# Reading substitutions in a nanobody against an ESAT-6-like protein

The target is an ESAT-6-like protein from Corynebacterium, possibly a single domain of it.

Target sequence: MSQFKTEADVMRSTADHADNVNADVNREIDRIQDVAQSVRSSWEGRAQQSFDQLMIKYDDAQRRLTEALSDISNNIRDNAKNFENTDVTTTDNIDRIAATPGLAL

The site is helical and largely polar, spanning target residues Asn22 to Arg40 and Asp52 to Thr66. The binder is a nanobody, numbered sequentially along its chain.

Starting design: QVQLVESGGGLVQAGGSLRLSCAASGITGEIFRSAWYRQDPGKQRALVARIFSSGVTIYDDSVKGRFTISRDNAKNTVHLQMNSLKPEDTAVYYCNARLRGSPVEYWGQGTQVTVSS

Predicted starting complex, target first:
């Protein structure tokens, strides 16, 4: 259709790839969490309490990373929509102008 | 499609107890972790308790010894037993879950807990 529509398709493909990276990152972080939890069982008392506080911070960082990756992919998709809407809007305006009787450009 | 539904909130006197429940439906894999969060007016949600599929539990310091998170795998239900409740425990409580290998966080709609003095 237009150069902007083709570029929007590339943007959406890139956003899909970013989502796949997000899933891969989350799987690797889950694997790390499994290891950390297995190590936790060998500690007791204050050491275990300190480890639990680190686990809370780690889990919160994972959540923030996952959200940031999702925001990146969503922003790319929003930009793709904006390119398509700008192209469509500009085309519609040109067609409407061309169809208006008596309009001199 | 995974859906989380909380129940068990309400009004209770200080020193009392409540048991929150979170039923999950549409599960197509292993729930890697479940959690309860609370939200105070004008603030971001804060972690209260978390349980991993391994059975490991993590609690915020303010609720240790008073709250207990548990999971019933047969019913896909997570519970928060809230004992020795204080007025400062008043908040909207949200159930949260994430499936293993998925980036998607699922949230319930929340249940109000109000502790009167």

All structures and outcomes here are computed predictions rather than measurements. Each trial is compared with the parent sequence, meaning the best design so far.

## Trial 1

Is F52K with Y59W a predicted gain, loss or neutral change for binding? A loss. In the binder's CDR2, Phe52 packs against target Gln33 and Gln37, while Tyr59 only grazes target Ile56. The variant has no reliable pose, perhaps because charged lysine replaces a nonpolar packing surface.

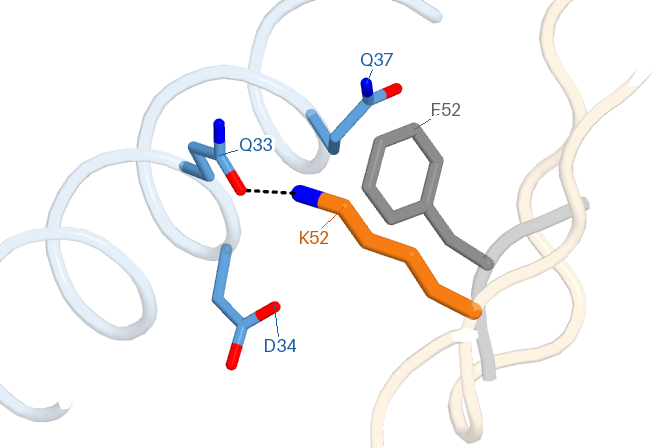
F52K beside target Gln33, Asp34 and Gln37, with the old side chain gray, the new one orange and target residues blue. Here and below, any dashes link polar atoms that lie close in one sampled model; the discussion ignores those that don't recur across predictions.

## Trial 2

What is the predicted binding outcome of F52P with S102L? A reduction. Proline takes away the ring lying against target Gln33 and Gln37 and may distort CDR2. Leucine replaces a CDR3 serine that brushes target Asn26. The model cannot place this variant with confidence.

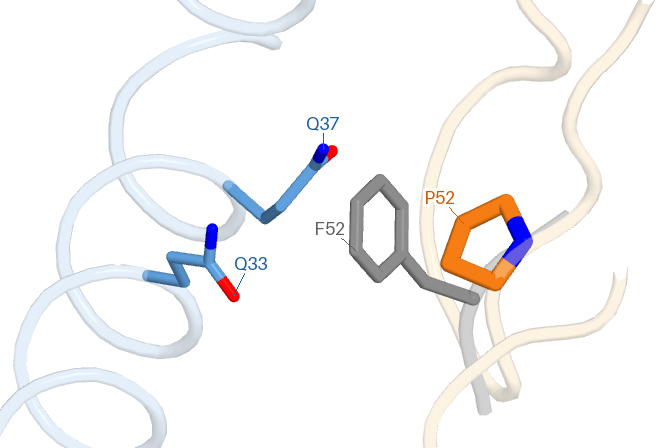
F52P with target Gln33 and Gln37.

## Trial 3

Where does F52Q with S102N land relative to the parent sequence? Below it in predicted binding. Both positions receive polar amides, and the binder's placement is uncertain. Position 52 may need nonpolar packing, though the second substitution clouds that inference.

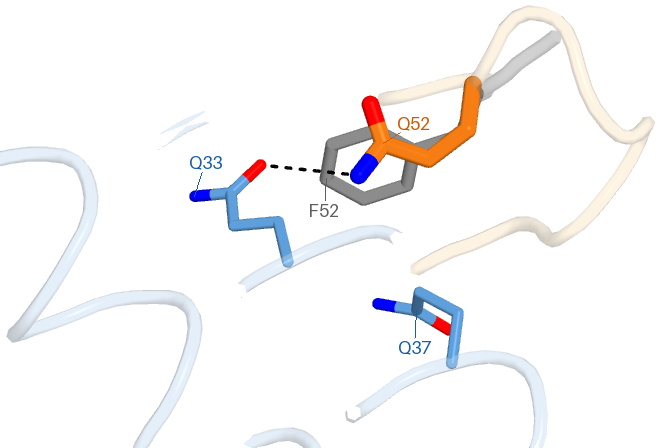
F52Q with target Gln33 and Gln37.

## Trial 4

Do F32H and R98Y bring a gain, a loss or no change in modelled binding? A loss. Phe32 in CDR1 rests on target Asp30 and Gln33, and Arg98 in CDR3 forms a salt bridge with that aspartate. No dependable pose emerges, plausibly because tyrosine cannot supply the positive charge.

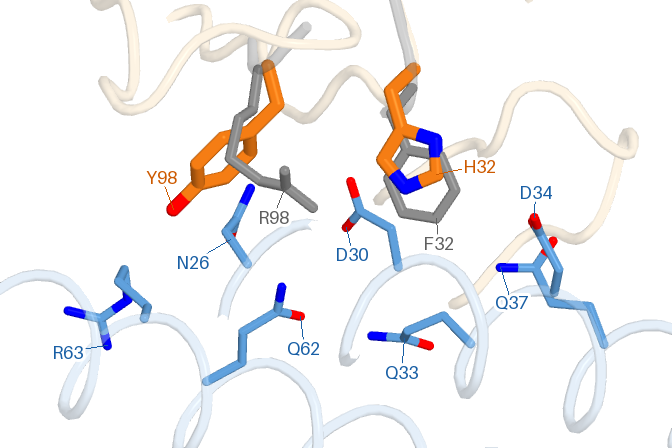
F32H and R98Y laid onto the parent's pose, near target Asn26, Asp30, Gln33 and Asp34.

## Trial 5

What happens to predicted binding with T57Y and R100H? It falls. Thr57 in CDR2 hardly meets target Arg40 and Asp52, but Arg100 in CDR3 pairs with target Asp34. Shorter, mostly uncharged histidine is probably a poor replacement, and the complex is not confidently modelled.

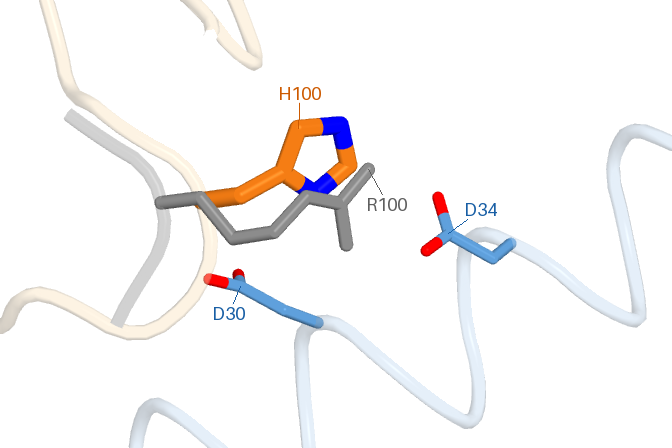
R100H with target Asp30 and Asp34.

## Trial 6

Where does F52L with R98K stand against the parent sequence? Far above it in predicted binding. Leu52 keeps the packing on target Gln33 and Gln37. Lys98 keeps the salt bridge to target Asp30 and adds a hydrogen bond to Asn26.

Elsewhere, binder Arg33 and framework Tyr37 gain hydrogen bonds to target Gln62 and Arg63, respectively, although Arg33 also nears the like charge of Arg63. Preserving each position's chemistry while changing its shape may let the binder seat better. Neither substitution is tested alone, and both carry forward.

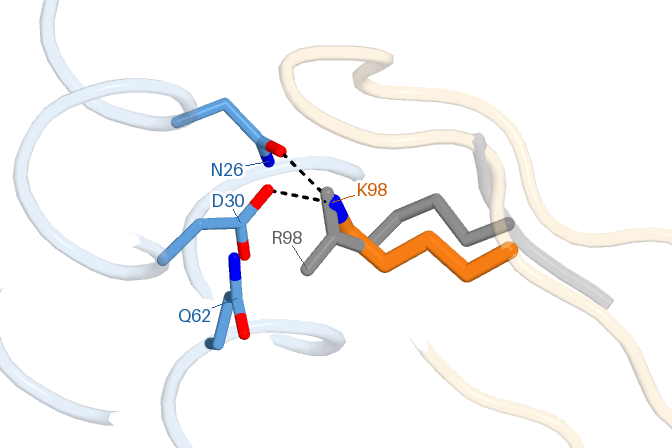
R98K with target Asn26, Asp30 and Gln62.

## Trial 7

Does T57I with R100T count as a predicted gain, loss or neutral change? A large loss. Binder Thr57 only skims target Arg40, so the likelier cause is that threonine cannot replace Arg100's salt bridge to target Asp34. The variant's pose is unresolved.

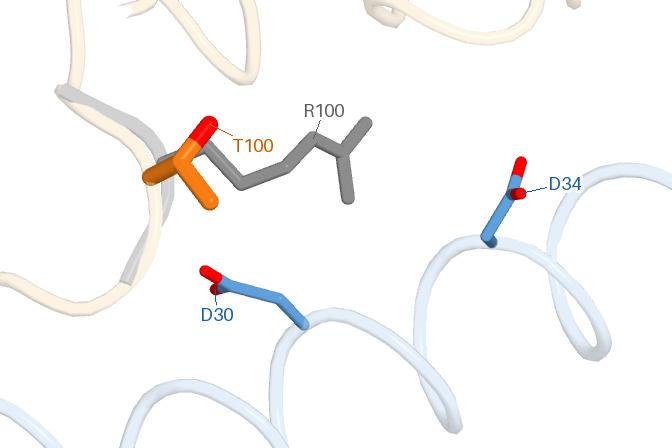
R100T with target Asp30 and Asp34.

## Trial 8

What binding outcome is expected from F32L with L99I? A large reduction, with no trustworthy pose. Leucine removes the aromatic face against target Asp30 and Gln33. Leu99 in CDR3 scarcely reaches Asp30, but isoleucine's branch near the backbone could reshape the loop.

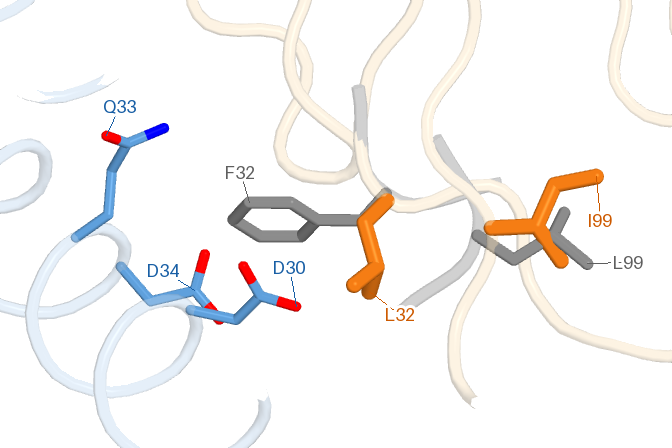
F32L and L99I laid onto the parent's pose, near target Asp30, Gln33 and Asp34.

## Trial 9

Where does L99I with E105R fall relative to the parent sequence? Far below it in modelled binding. Glu105 in CDR3 packs against target Arg63 and forms a salt bridge with it, so arginine would turn attraction into repulsion. No convincing pose results, and L99I may contribute too.

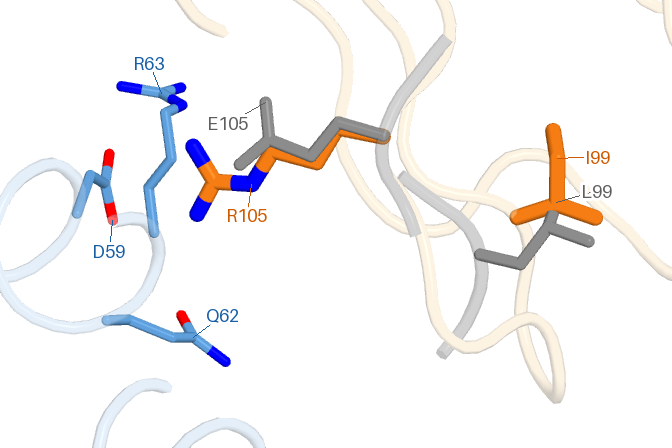
E105R and L99I laid onto the parent's pose, near target Asp59, Gln62 and Arg63.

## Trial 10

Is F32Y with R100P a gain, a loss or neutral for predicted binding? A large loss. Tyrosine retains a ring at binder position 32, but proline removes the charge facing target Asp34 and constrains the CDR3 backbone. The model finds no reliable arrangement.

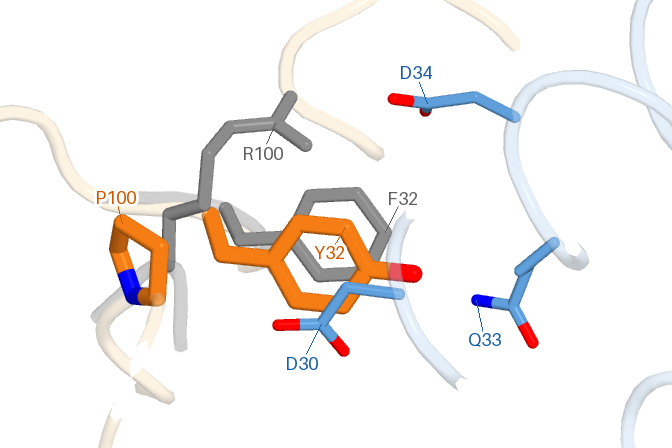
F32Y and R100P laid onto the parent's pose, near target Asp30, Gln33 and Asp34.

## Trial 11

What is the computed binding outcome of F32Y with I58T? An improvement. Tyr32 packs on target Asp30 and Asp34 and hydrogen-bonds to Asp34 and the Asp30 backbone, which phenylalanine's side chain cannot do. In CDR2, Thr58 keeps isoleucine's packing on target Asp52 and Ile56, while binder Glu105 loses its packing on target Arg63.

The new hydrogen bonds are a plausible explanation, which points to R100P as the trouble in trial 10. Both F32Y and I58T carry forward.

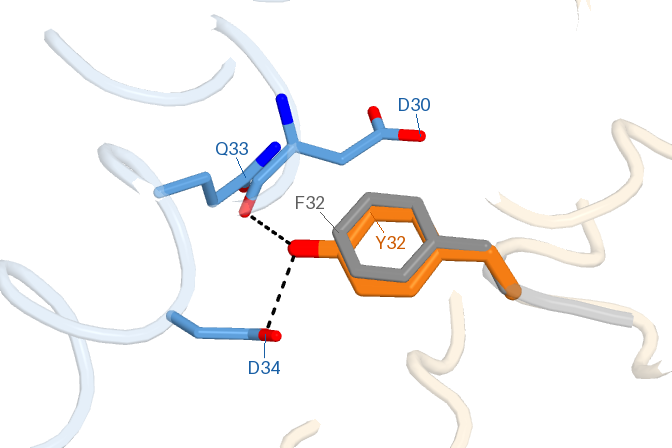
F32Y with target Asp30, Gln33 and Asp34.

## Trial 12

Where does Y32F with V56F land against the parent sequence? Below it in predicted binding. Phe32 returns to packing on target Asp30 and Gln33, without the hydrogen bonds. In CDR2, Phe56 packs on target Gln37, Arg40 and Phe51, where valine only brushed Gln37 and Arg40. Binder Leu52, however, loses its packing, so crowding may add to the cost of the missing hydroxyl.

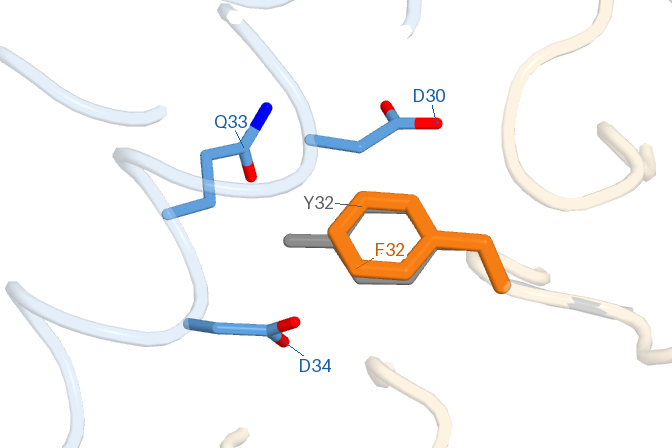
Y32F with target Asp30, Gln33 and Asp34.

## Trial 13

Do V56Q and E105T give a predicted gain, loss or neutral result? A large loss. Glutamine puts a longer, polar group where binder Val56 grazes target Gln37 and Arg40. Threonine removes the charge paired with target Arg63, perhaps the greater cost, but the pose is too uncertain to tell.

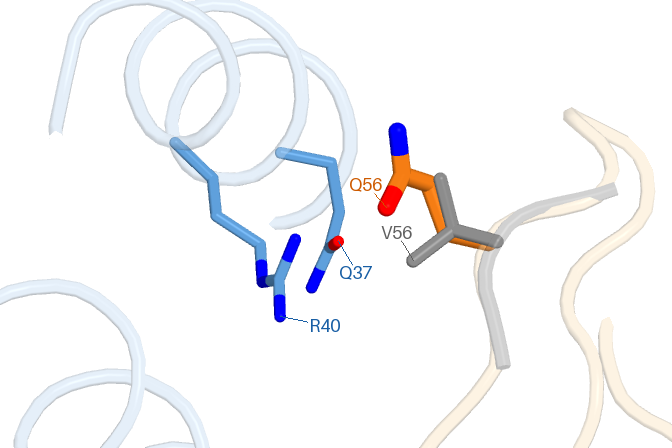
V56Q with target Gln37 and Arg40.

## Trial 14

How does modelled binding respond to Y32S with E105Y? It drops sharply. Ser32 makes no stable target contact, suggesting that a hydroxyl needs the ring's reach. Tyr105 packs on target Arg63 and Thr66 but gives up the salt bridge, and binder Leu52 slips off target Gln33. New contacts, including a salt bridge from binder Arg33 to target Asp30, apparently do not compensate.

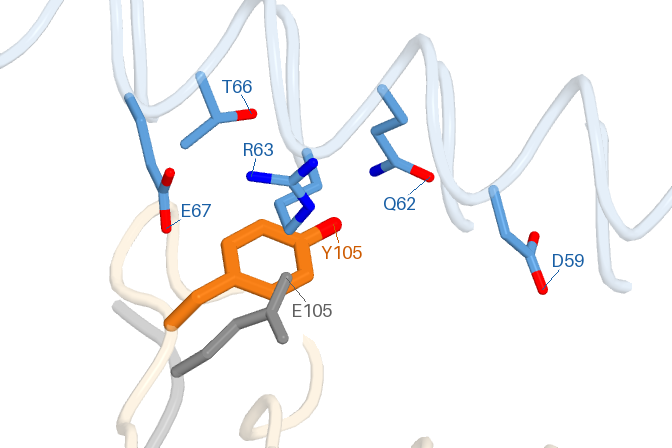
E105Y with target Asp59, Gln62, Arg63, Thr66 and Glu67.

## Trial 15

Where does Y32Q with T58V sit relative to the parent sequence? Far below it in predicted binding, without a credible pose. Glutamine can form hydrogen bonds but lacks the ring that lies on target Asp30 and Asp34. Valine, facing target Asp52 and Ile56, resembles threonine in size and seems the milder substitution.

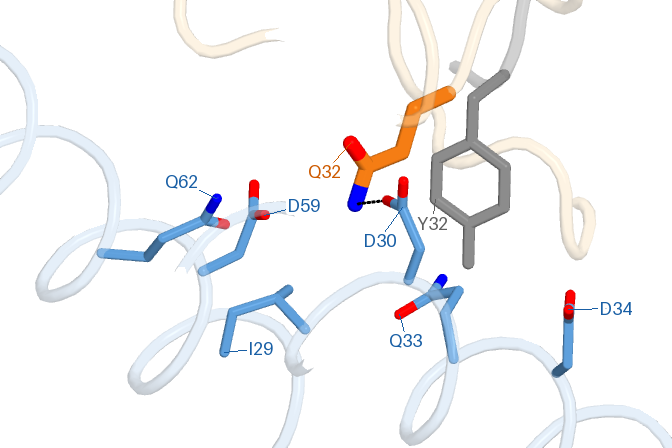
Y32Q with target residues including Asp30, Gln33 and Asp34.

## Trial 16

Is T58Y with S102T a gain, a loss or neutral for computed binding? A gain. Like their predecessors, Tyr58 packs on target Asp52 and Ile56, and Thr102 only brushes target Asn26, so these contacts alone do not explain the result.

The larger ring may shift the fit. Binder Tyr32, Arg50 and Val56 gain packing on target Gln33, Ile56 and Arg40, respectively, while Arg50 loses its hydrogen bond to target Gln33 and its packing on Asp59. Both substitutions carry forward.

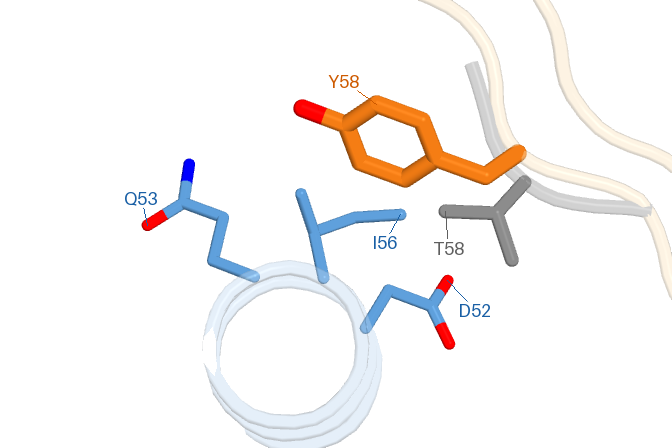
T58Y with target Asp52, Gln53 and Ile56.

## Trial 17

What is the predicted binding outcome of Y58K with K98P? A large reduction. Lysine replaces the ring against target Asp52 and Ile56, while proline removes the salt bridge to target Asp30 and may bend CDR3. With no well-supported pose, either could be responsible.

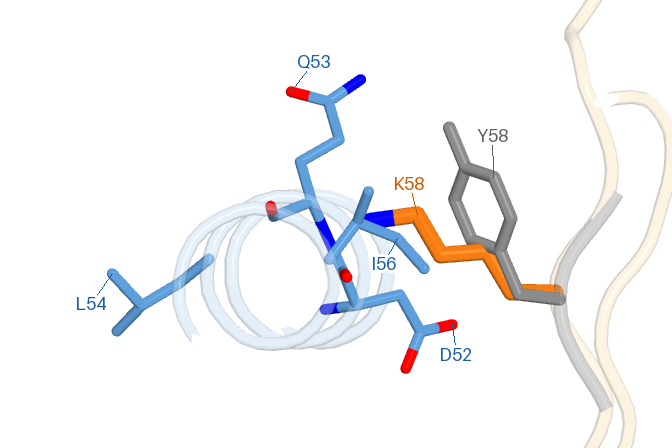
Y58K laid onto the parent's pose, near target Asp52, Gln53, Leu54 and Ile56.

## What the predictions favor

The best design comes from trial 16 and carries F32Y, F52L, I58Y, R98K and S102T. Its predicted binding is far better than the start's, and its modelled interface is moderately confident.

Final design: QVQLVESGGGLVQAGGSLRLSCAASGITGEIYRSAWYRQDPGKQRALVARILSSGVTYYDDSVKGRFTISRDNAKNTVHLQMNSLKPEDTAVYYCNAKLRGTPVEYWGQGTQVTVSS

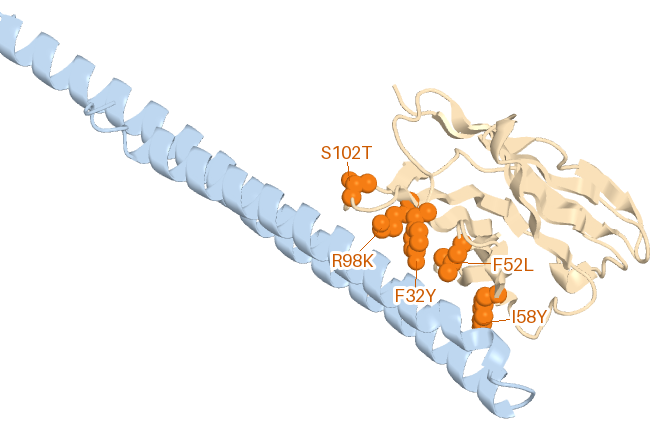
The final complex, with the target pale blue, the binder pale orange and side chains that differ from the start as orange spheres.

Because substitutions come in pairs, preferences at single positions are inferences. The predictions favor matching the target's charges: binder Lys98 with Asp30, Arg100 with Asp34, Arg33 and Arg50 with Asp59, and Glu105 with Arg63.

They also favor tyrosine at binder position 32, for both packing and hydrogen bonding, and leucine at 52 against target Gln33 and Gln37. Position 58 accepts uncharged side chains of varied size beside target Asp52 and Ile56, with tyrosine in the best design.

The predictions disfavor removing or reversing the charge at binder positions 98, 100 or 105, losing the ring at 32, and placing a polar residue or proline at 52. Variants with a larger residue at 56 or isoleucine at 99 also fare worse, though their accompanying substitutions may account for that.